# Tuning a minibinder against an archaeal four-helix bundle

The starting design was a 94-residue minibinder that rested its third and fourth helices against the target, a four-helix bundle protein from an archaeon.

Target sequence: MQDFKSLLIWKKSFELNKKIYKITKHFPEEEIYGLTSQIRRSSISISSNIAEGCGRKTNKDFSNFLHNSFGSLKELECQILISESLNYISKEELEKIQTEISELTAMIIGLIKKITRTSNS

Starting binder: DKILKKILKKLEKEQKKGDFDNPNISKILLKEAKIVIKEVKKRSKDKDKDKDKDKEFLRRLKNLAKAIEDYGDKPKQRQLMLKALMVIIKEILQ

Folding the sequences together gives this model.
């Protein structure tokens, strides 16, 4: 079994989570139980699902957790678009986060395909 | 401004209703967002208005419309989308 901390997808998701917490620190107080908590929850779910998947013995279980991470990435993408539309983040910050989401999404989809293909072999 | 105030009243009614599990909410949000985009484009051709602010409103509205179009089938996001559209309209009307 491989330690999730050595996986590039986990490392990238962890860095994204740190960036999301830093950016949302300056969101208005009215968002504490709204957008701020929702976007932080989505961000945490990405890395925690990857880590839990790495602890599983079967590719089926691993794939299920990776699908959960993918779902959380889509939630995060929606939430950063909303955040920019509210002027809570700059267009530069939006573009950087969108690039990171796109890269991580592609890596997760690629891994799901790889472990699914191995089952068929 | 009259059209934007009508849209804002309609969105306030939907917010009070709180029926965000209804998938028709995303259709309403997308339709109203597109109307607001059209009104801001009309306004930006008027020499008496701040064109730089209107460019920013258009960018924000287009990003919100993309979010509604791509993620509007998610009930928990619809409330955030409605709030965001109302905030932008209120800023335009200032």
């Amino acid at each position: 079994m491989q330690d999730f901390k050595s996986l590039l997808i986990w490392k990238k998701s962890f860095e994204l989570n740190k960036k999301i917490y830093k950016i949302t620190k300056h969101f208005p107080e009215e968002e504490i139980y709204g957008l701020t908590s929702q976007i932080r929850r989505s961000s945490i779910s990405i890395s925690s699902n990857i880590a839990e998947g790495c602890g599983r013995k079967t590719n089926k279980d691993f794939s299920n957790f990776l699908h959960n991470s993918f779902g959380s990435l889509k939630e995060l993408e929606c939430q950063i678009l909303i955040s920019e539309s509210l002027n809570y983040i700059s267009k530069e910050e939006l573009e950087k986060i969108q690039t990171e989401i796109s890269e991580l999404t592609a890596m997760i989809i690629g891994l799901i395909k790889k472990i699914t293909r191995t089952s068929n072999s | 401004d009259k059209i934007l105030k009508k849209i804002l009243k309609k969105l306030e009614k939907e917010q009070k209703k709180g029926d965000f599990d209804n998938p028709n909410i995303s259709k309403i949000l997308l339709k109203e967002a597109k109307i607001v985009i059209k009104e801001v484009k009309k306004r930006s051709k008027d020499k008496d208005k701040d064109k730089d602010k209107d460019k920013e409103f258009l960018r924000r509205l287009k990003n919100l419309a993309k979010a509604i179009e791509d993620y509007g089938d998610k009930p928990k996001q619809r409330q955030l989308m409605l709030k965001a559209l109302m905030v932008i309209i209120k800023e335009i009307l200032q």

From binder helix 3, R59, R60 and N63 met the target's E84, S85 and N87, while A67 and Y71 lay against its L81 and C78, respectively. From helix 4, L80 nestled among target L35, Q38 and I82, and A84 and V87 covered target L86. Binder K76 and K83 formed salt bridges with target glutamates.

All structures and binding effects described here are computational predictions, with no experimental test behind them. Each variant was compared with the reference, meaning the best design up to that point. Mutations always refer to the binder.

## 1. A67H+L80F

With A67H+L80F, predicted binding was reduced. Binder A67 had touched target L81, and binder L80 had filled the space by target L35, Q38 and I82. The variant had no reliable docked arrangement. A polar histidine may be a poor neighbor for leucine, but its effect cannot be separated from that of the phenylalanine.

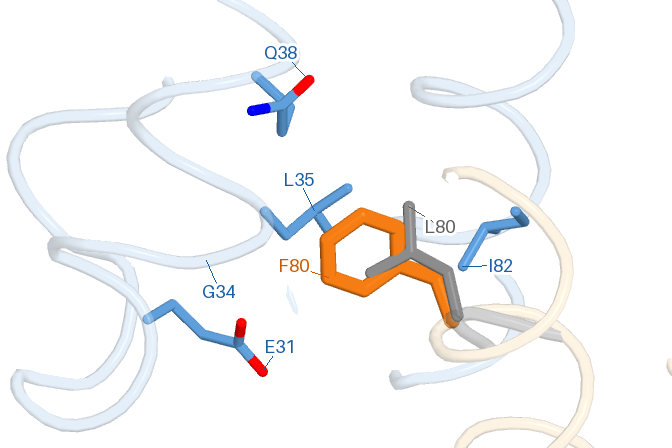
L80F is shown near target E31, G34, L35, Q38 and I82, with the old side chain gray, the new one orange and target residues blue, as in all the close-ups. The close-ups each come from a single predicted structure, whose polar contacts are dashed; the text goes by what most predictions agree on, which may be fewer bonds.

## 2. Y71W+L80I

Y71W+L80I underperformed in silico, and the model could not place it confidently. Binder Y71 had lain against target K74 and C78 and hydrogen-bonded to target E77. Tryptophan's larger ring might not fit there, or isoleucine, which branches close to the backbone, might sit awkwardly in place of binder L80.

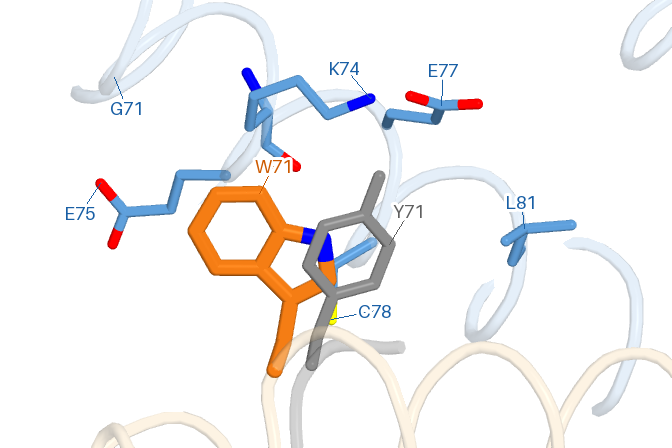
Y71W is shown with target G71, K74, E75, E77, C78 and L81.

## 3. R60Q+K66L

The modelled interaction got weaker with R60Q+K66L, leaving no trustworthy pose. Binder R60 had hydrogen-bonded to the backbone of target S85 and leaned on S85 and N87, whereas binder K66 had no stable partner. That makes the shorter, uncharged glutamine the likelier culprit.

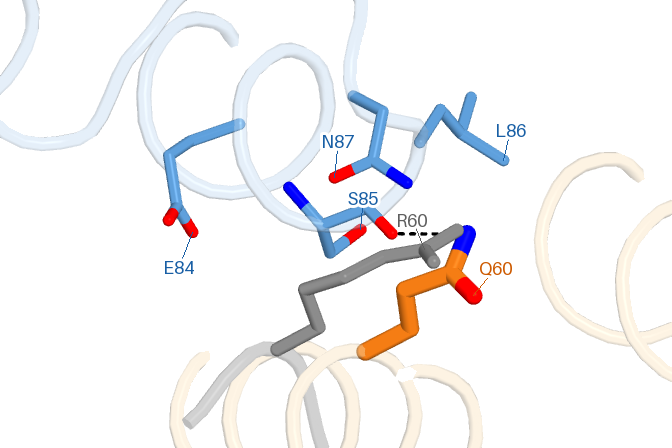
R60Q is shown beside target E84, S85, L86 and N87.

## 4. N63E+L64I

N63E+L64I was less likely to bind, by the model, and its placement was uncertain. Binder N63 had touched target L81 and hydrogen-bonded to target E84, so a glutamate here could trade that bond for charge repulsion. Binder L64 had only grazed target I82 and S85, though reshaping it may also have mattered.

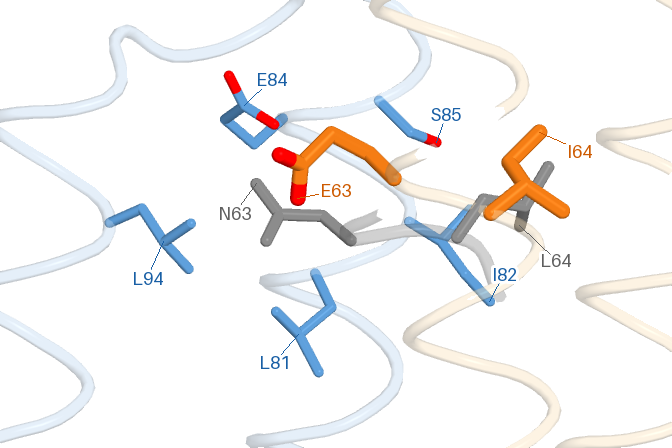
N63E and L64I are shown with target L81, I82, E84, S85 and L94.

## 5. R59P+K83R

R59P+K83R left predicted binding essentially unchanged, and the reference stayed. Proline gave up binder R59's salt bridge to target E84 and its contact with target K91. Binder R83 paired with target E31, where lysine had reached both E30 and E31. Proline usually disturbs helices, so the contacts do not readily explain this tolerance.

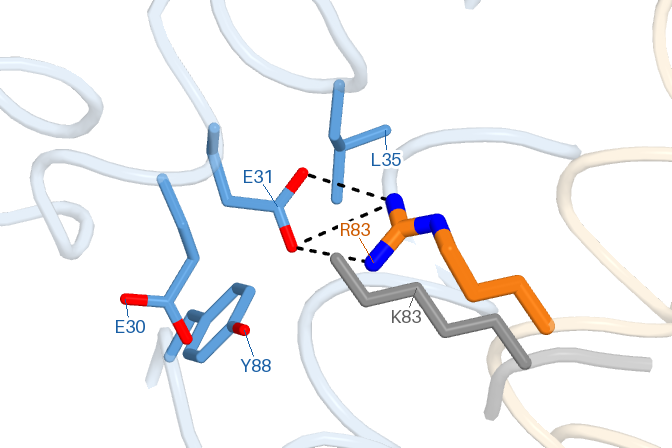
K83R is shown near target E30, E31, L35 and Y88.

## 6. R59E+R60K

R59E+R60K was computed to be unfavorable, with no dependable binding geometry. The first mutation put a negative charge where the binder had paired with target E84, which could be more costly than simply removing the salt bridge. The second kept a positive charge but shortened the side chain that had reached the backbone of target S85.

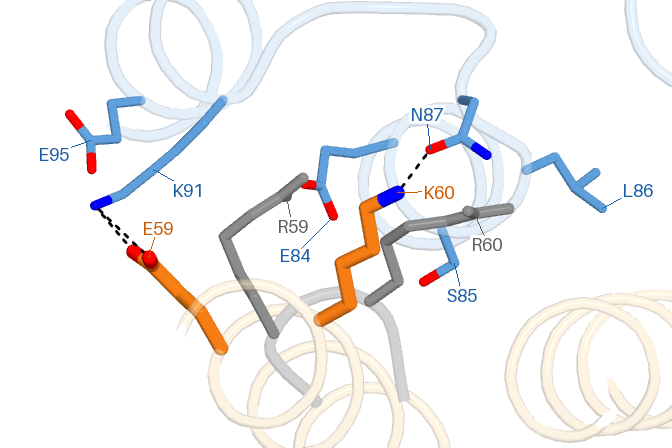
R60K and R59E are shown with target E84, S85, L86, N87, K91 and E95.

## 7. R60E+K76A

Predicted binding fell sharply with R60E+K76A, and no convincing complex emerged. Glutamate cannot donate the hydrogen bond that binder R60 had made to target S85, and alanine cannot keep binder K76's salt bridge to target E75. Stripping positive charge from a binder facing an acidic surface is a plausible cause.

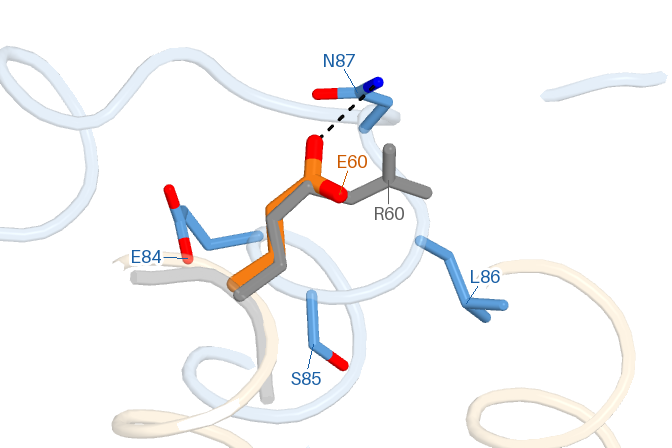
R60E is shown next to target E84, S85, L86 and N87.

## 8. A67L+K83Q

A67L+K83Q performed about as well as the reference in silico and was not kept. Binder L67 extended alanine's contact with target L81 to I82, while binder Q83 replaced lysine's salt bridges with a hydrogen bond to target E31. Binder K76 gained contact with target Q38, but binder N63 lost target L81 and E84, and binder I88 lost target S85. Gains and losses may have cancelled.

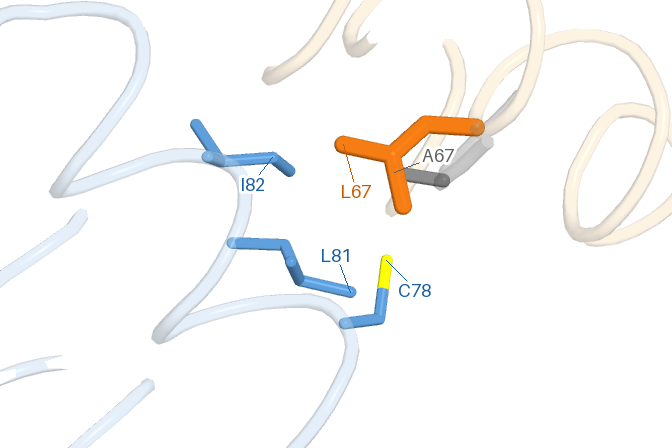
A67L is shown against target C78, L81 and I82.

## 9. R60M+A67S

R60M+A67S was much less likely to bind, by the model, which found no clear pose. Methionine is long and flexible but cannot donate binder R60's hydrogen bond to target S85. Serine brought a hydroxyl to the nonpolar contact with target L81. Both substitutions could have been chemical mismatches.

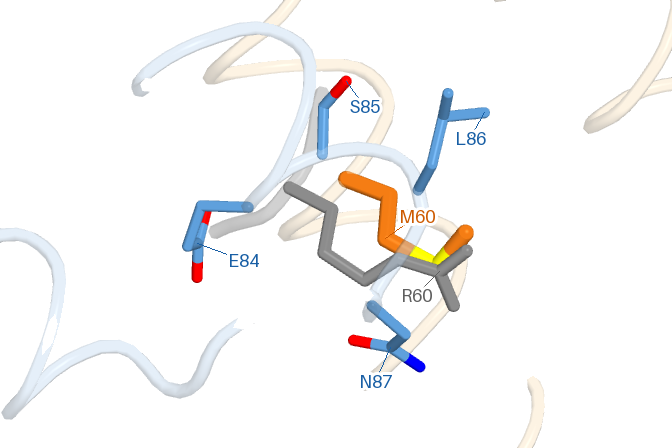
R60M is shown with target E84, S85, L86 and N87.

## 10. D52E+L80Y

With D52E+L80Y, predicted binding improved, and this variant became the reference. Binder Y80 kept leucine's contacts with target L35, Q38 and I82 and added G34, whose lack of a side chain can leave room for a ring. Binder position 52 had no lasting target contact before or after. Tyrosine is therefore the more obvious explanation, although it was not tested alone.

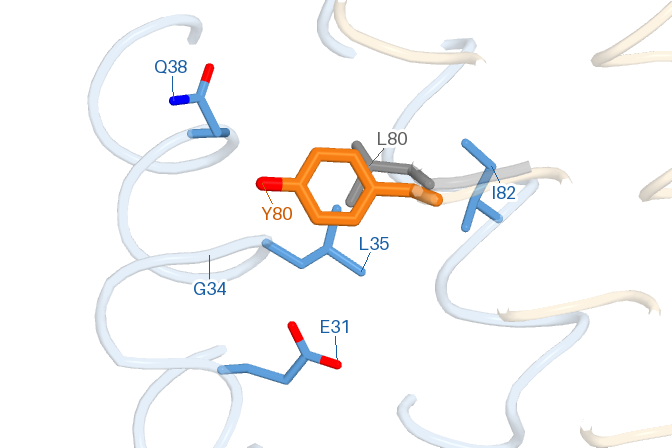
L80Y is shown among target E31, G34, L35, Q38 and I82.

## 11. R60K+A84V

R60K+A84V made little difference to predicted binding and was set aside. Binder K60 still touched target S85 but hydrogen-bonded to N87 instead of the S85 backbone. Binder V84 reached beyond target L86 to I82 and S85, and binder Y80 shifted from target Q38 to hydrogen-bond with E31.

Against these gains, binder N63 lost its bond to target E84, binder A67 left target L81, and binder E56 came close to the like-charged target E84. Lysine's tolerance here suggests that R59E contributed to the loss in variant 6.

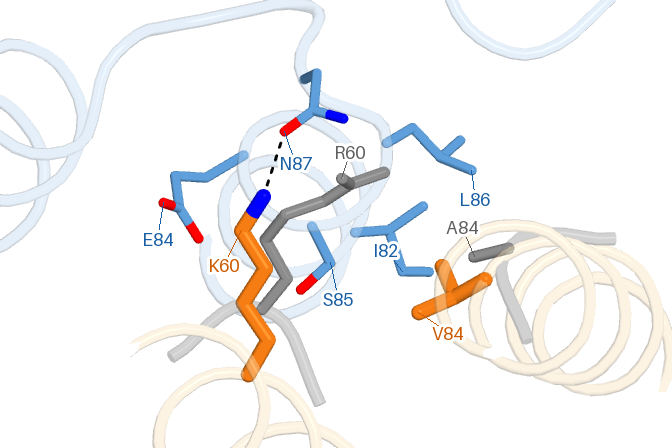
R60K and A84V are shown with target I82, E84, S85, L86 and N87.

## 12. N63T+D70I

The modelled interaction got much stronger with N63T+D70I, which took over as the reference. Binder T63 preserved asparagine's hydrogen bond to target E84 and contact with L81, and also touched S85. Threonine's hydroxyl and methyl seem well suited to this mixed surface. Neither aspartate nor isoleucine at binder position 70 engaged the target steadily, but removing a negative charge may have helped.

Binder R59 exchanged contact with target K91 for a hydrogen bond to N87, binder Y71 reached target L81, and binder K74 met the target's own K74. Binder K83 let go of target E30. The credit cannot be divided between the mutations.

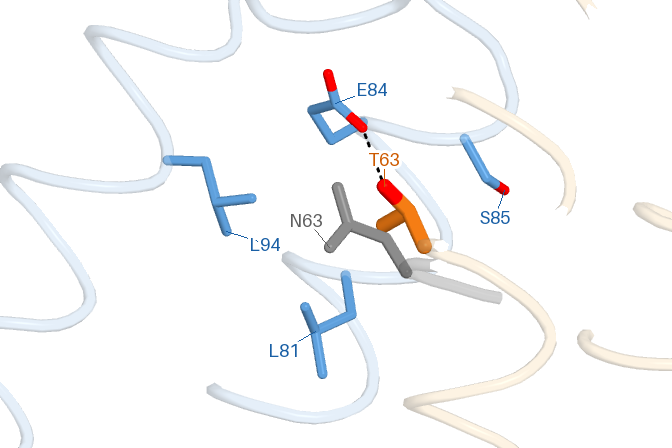
N63T is shown near target L81, E84, S85 and L94.

## 13. E56D+A84V

E56D+A84V underperformed badly in silico. Binder D56 hydrogen-bonded to target N87, which glutamate had only brushed, and binder V84 touched just target L86, as alanine had. Elsewhere, binder K74, Q77 and Y80 lost contact with target K74, Q79 and G34, respectively. Valine's bulk may have nudged helix 4 away in this background, despite being tolerated in variant 11.

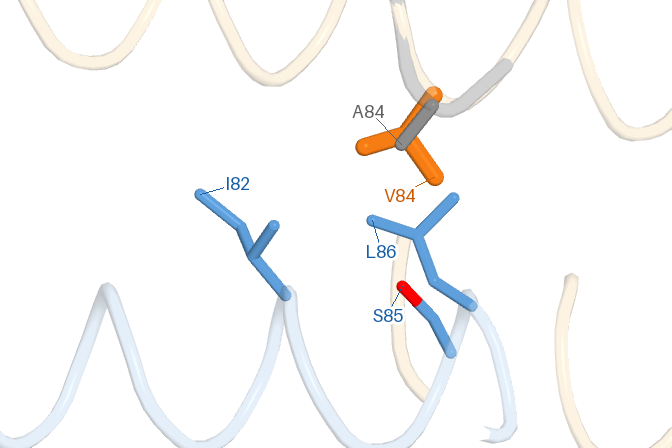
A84V is shown beside target I82, S85 and L86.

## 14. Y71F+Y80N

Predicted binding was about the same with Y71F+Y80N, so the reference stood. Binder F71 lost the hydrogen bond to target E77 but still lay against K74, E77, C78 and L81, suggesting that the ring matters more than the hydroxyl. Binder N80 traded tyrosine's packing for a hydrogen bond to target Q38, and the contact between the two K74 residues disappeared. A ring at position 80 was apparently optional here.

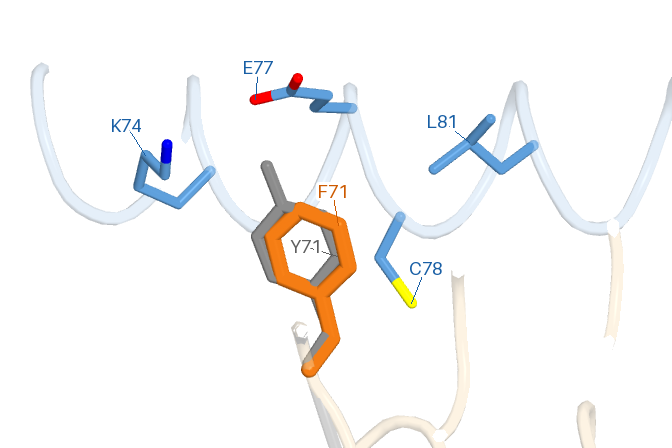
Y71F is shown with target K74, E77, C78 and L81.

## 15. R59K+K66T

R59K+K66T weakened the modelled interaction. Binder R59 had bridged to target E84 and hydrogen-bonded to N87, but lysine held neither, despite its matching charge. Binder position 66 remained without a steady partner. Arginine's reach may have mattered in this reference, though proline was tolerated earlier and an indirect effect of K66T is possible.

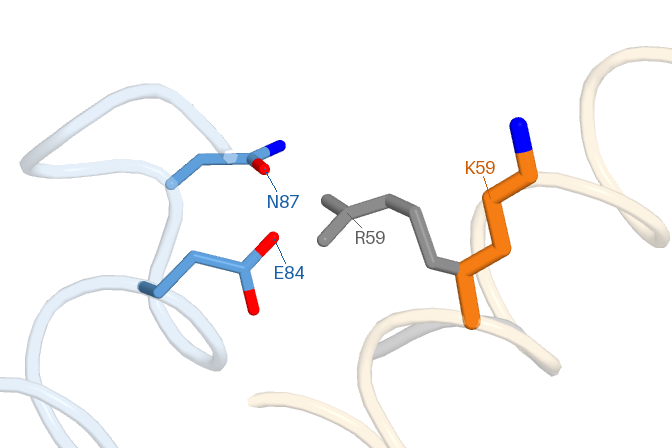
R59K is shown near target E84 and N87.

## 16. E56D+K83R

E56D+K83R outperformed the reference in silico and replaced it. Binder D56 only skimmed target N87, like the glutamate before it, and binder R83 kept lysine's salt bridge to target E31. The contact between the two K74 residues was lost. These contacts do not explain the gain, though it does make A84V the stronger suspect in variant 13.

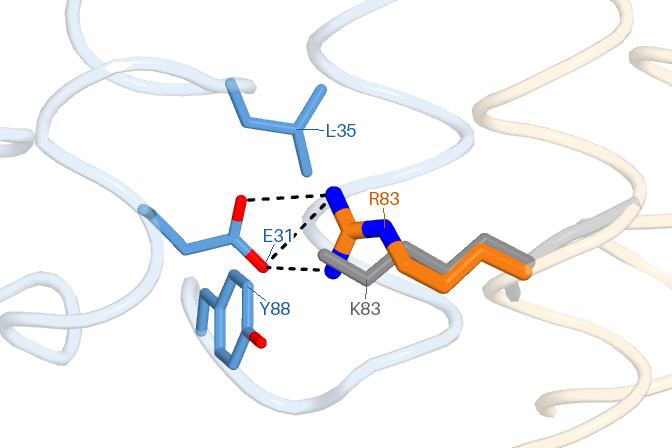
K83R is shown with target E31, L35 and Y88.

## The final design

The best design overall was variant 16, carrying D52E+E56D+N63T+D70I+L80Y+K83R. Its predicted binding was greatly improved over the start, and its interface was modelled with confidence.

Final binder: DKILKKILKKLEKEQKKGDFDNPNISKILLKEAKIVIKEVKKRSKDKDKDKEKDKDFLRRLKTLAKAIEIYGDKPKQRQYMLRALMVIIKEILQ

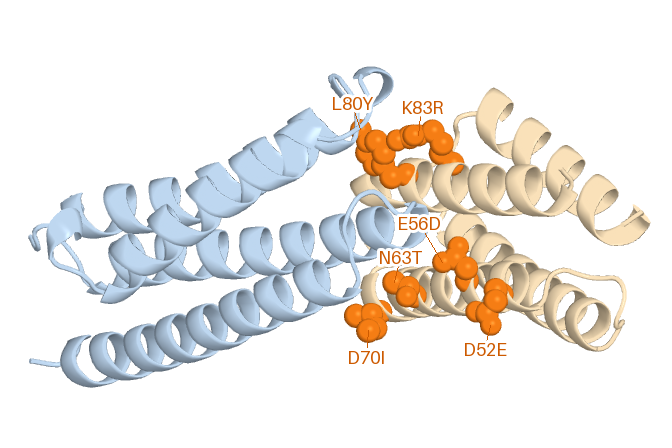
The whole final complex is shown with the target pale blue, the binder pale orange and side chains that differ from the start as orange spheres.

## What this target wants from a binder

The predictions favor nonpolar coverage of target C78, L81, I82 and L86. On the binder, that means a tyrosine or phenylalanine ring at 71, alanine or leucine at 67, and M81, A84 and V87 along helix 4. Tyrosine at 80 suited the patch around target G34, L35 and Q38, although asparagine was tolerated.

Around this core, the predictions favor hydrogen-bond donors and positive charge. Binder R59, R60 and T63 served target E84, S85 and N87, with threonine part of the largest gain. Binder K76 and R83 paired with target E75 and E31.

Because mutations came in pairs, the warnings are tentative. The model disfavored variants with glutamate at binder 59, 60 or 63, an uncharged residue at 60, a polar residue at 67, or tryptophan at 71. Phenylalanine or isoleucine at 80, lysine at 59 and valine at 84 also deserve caution.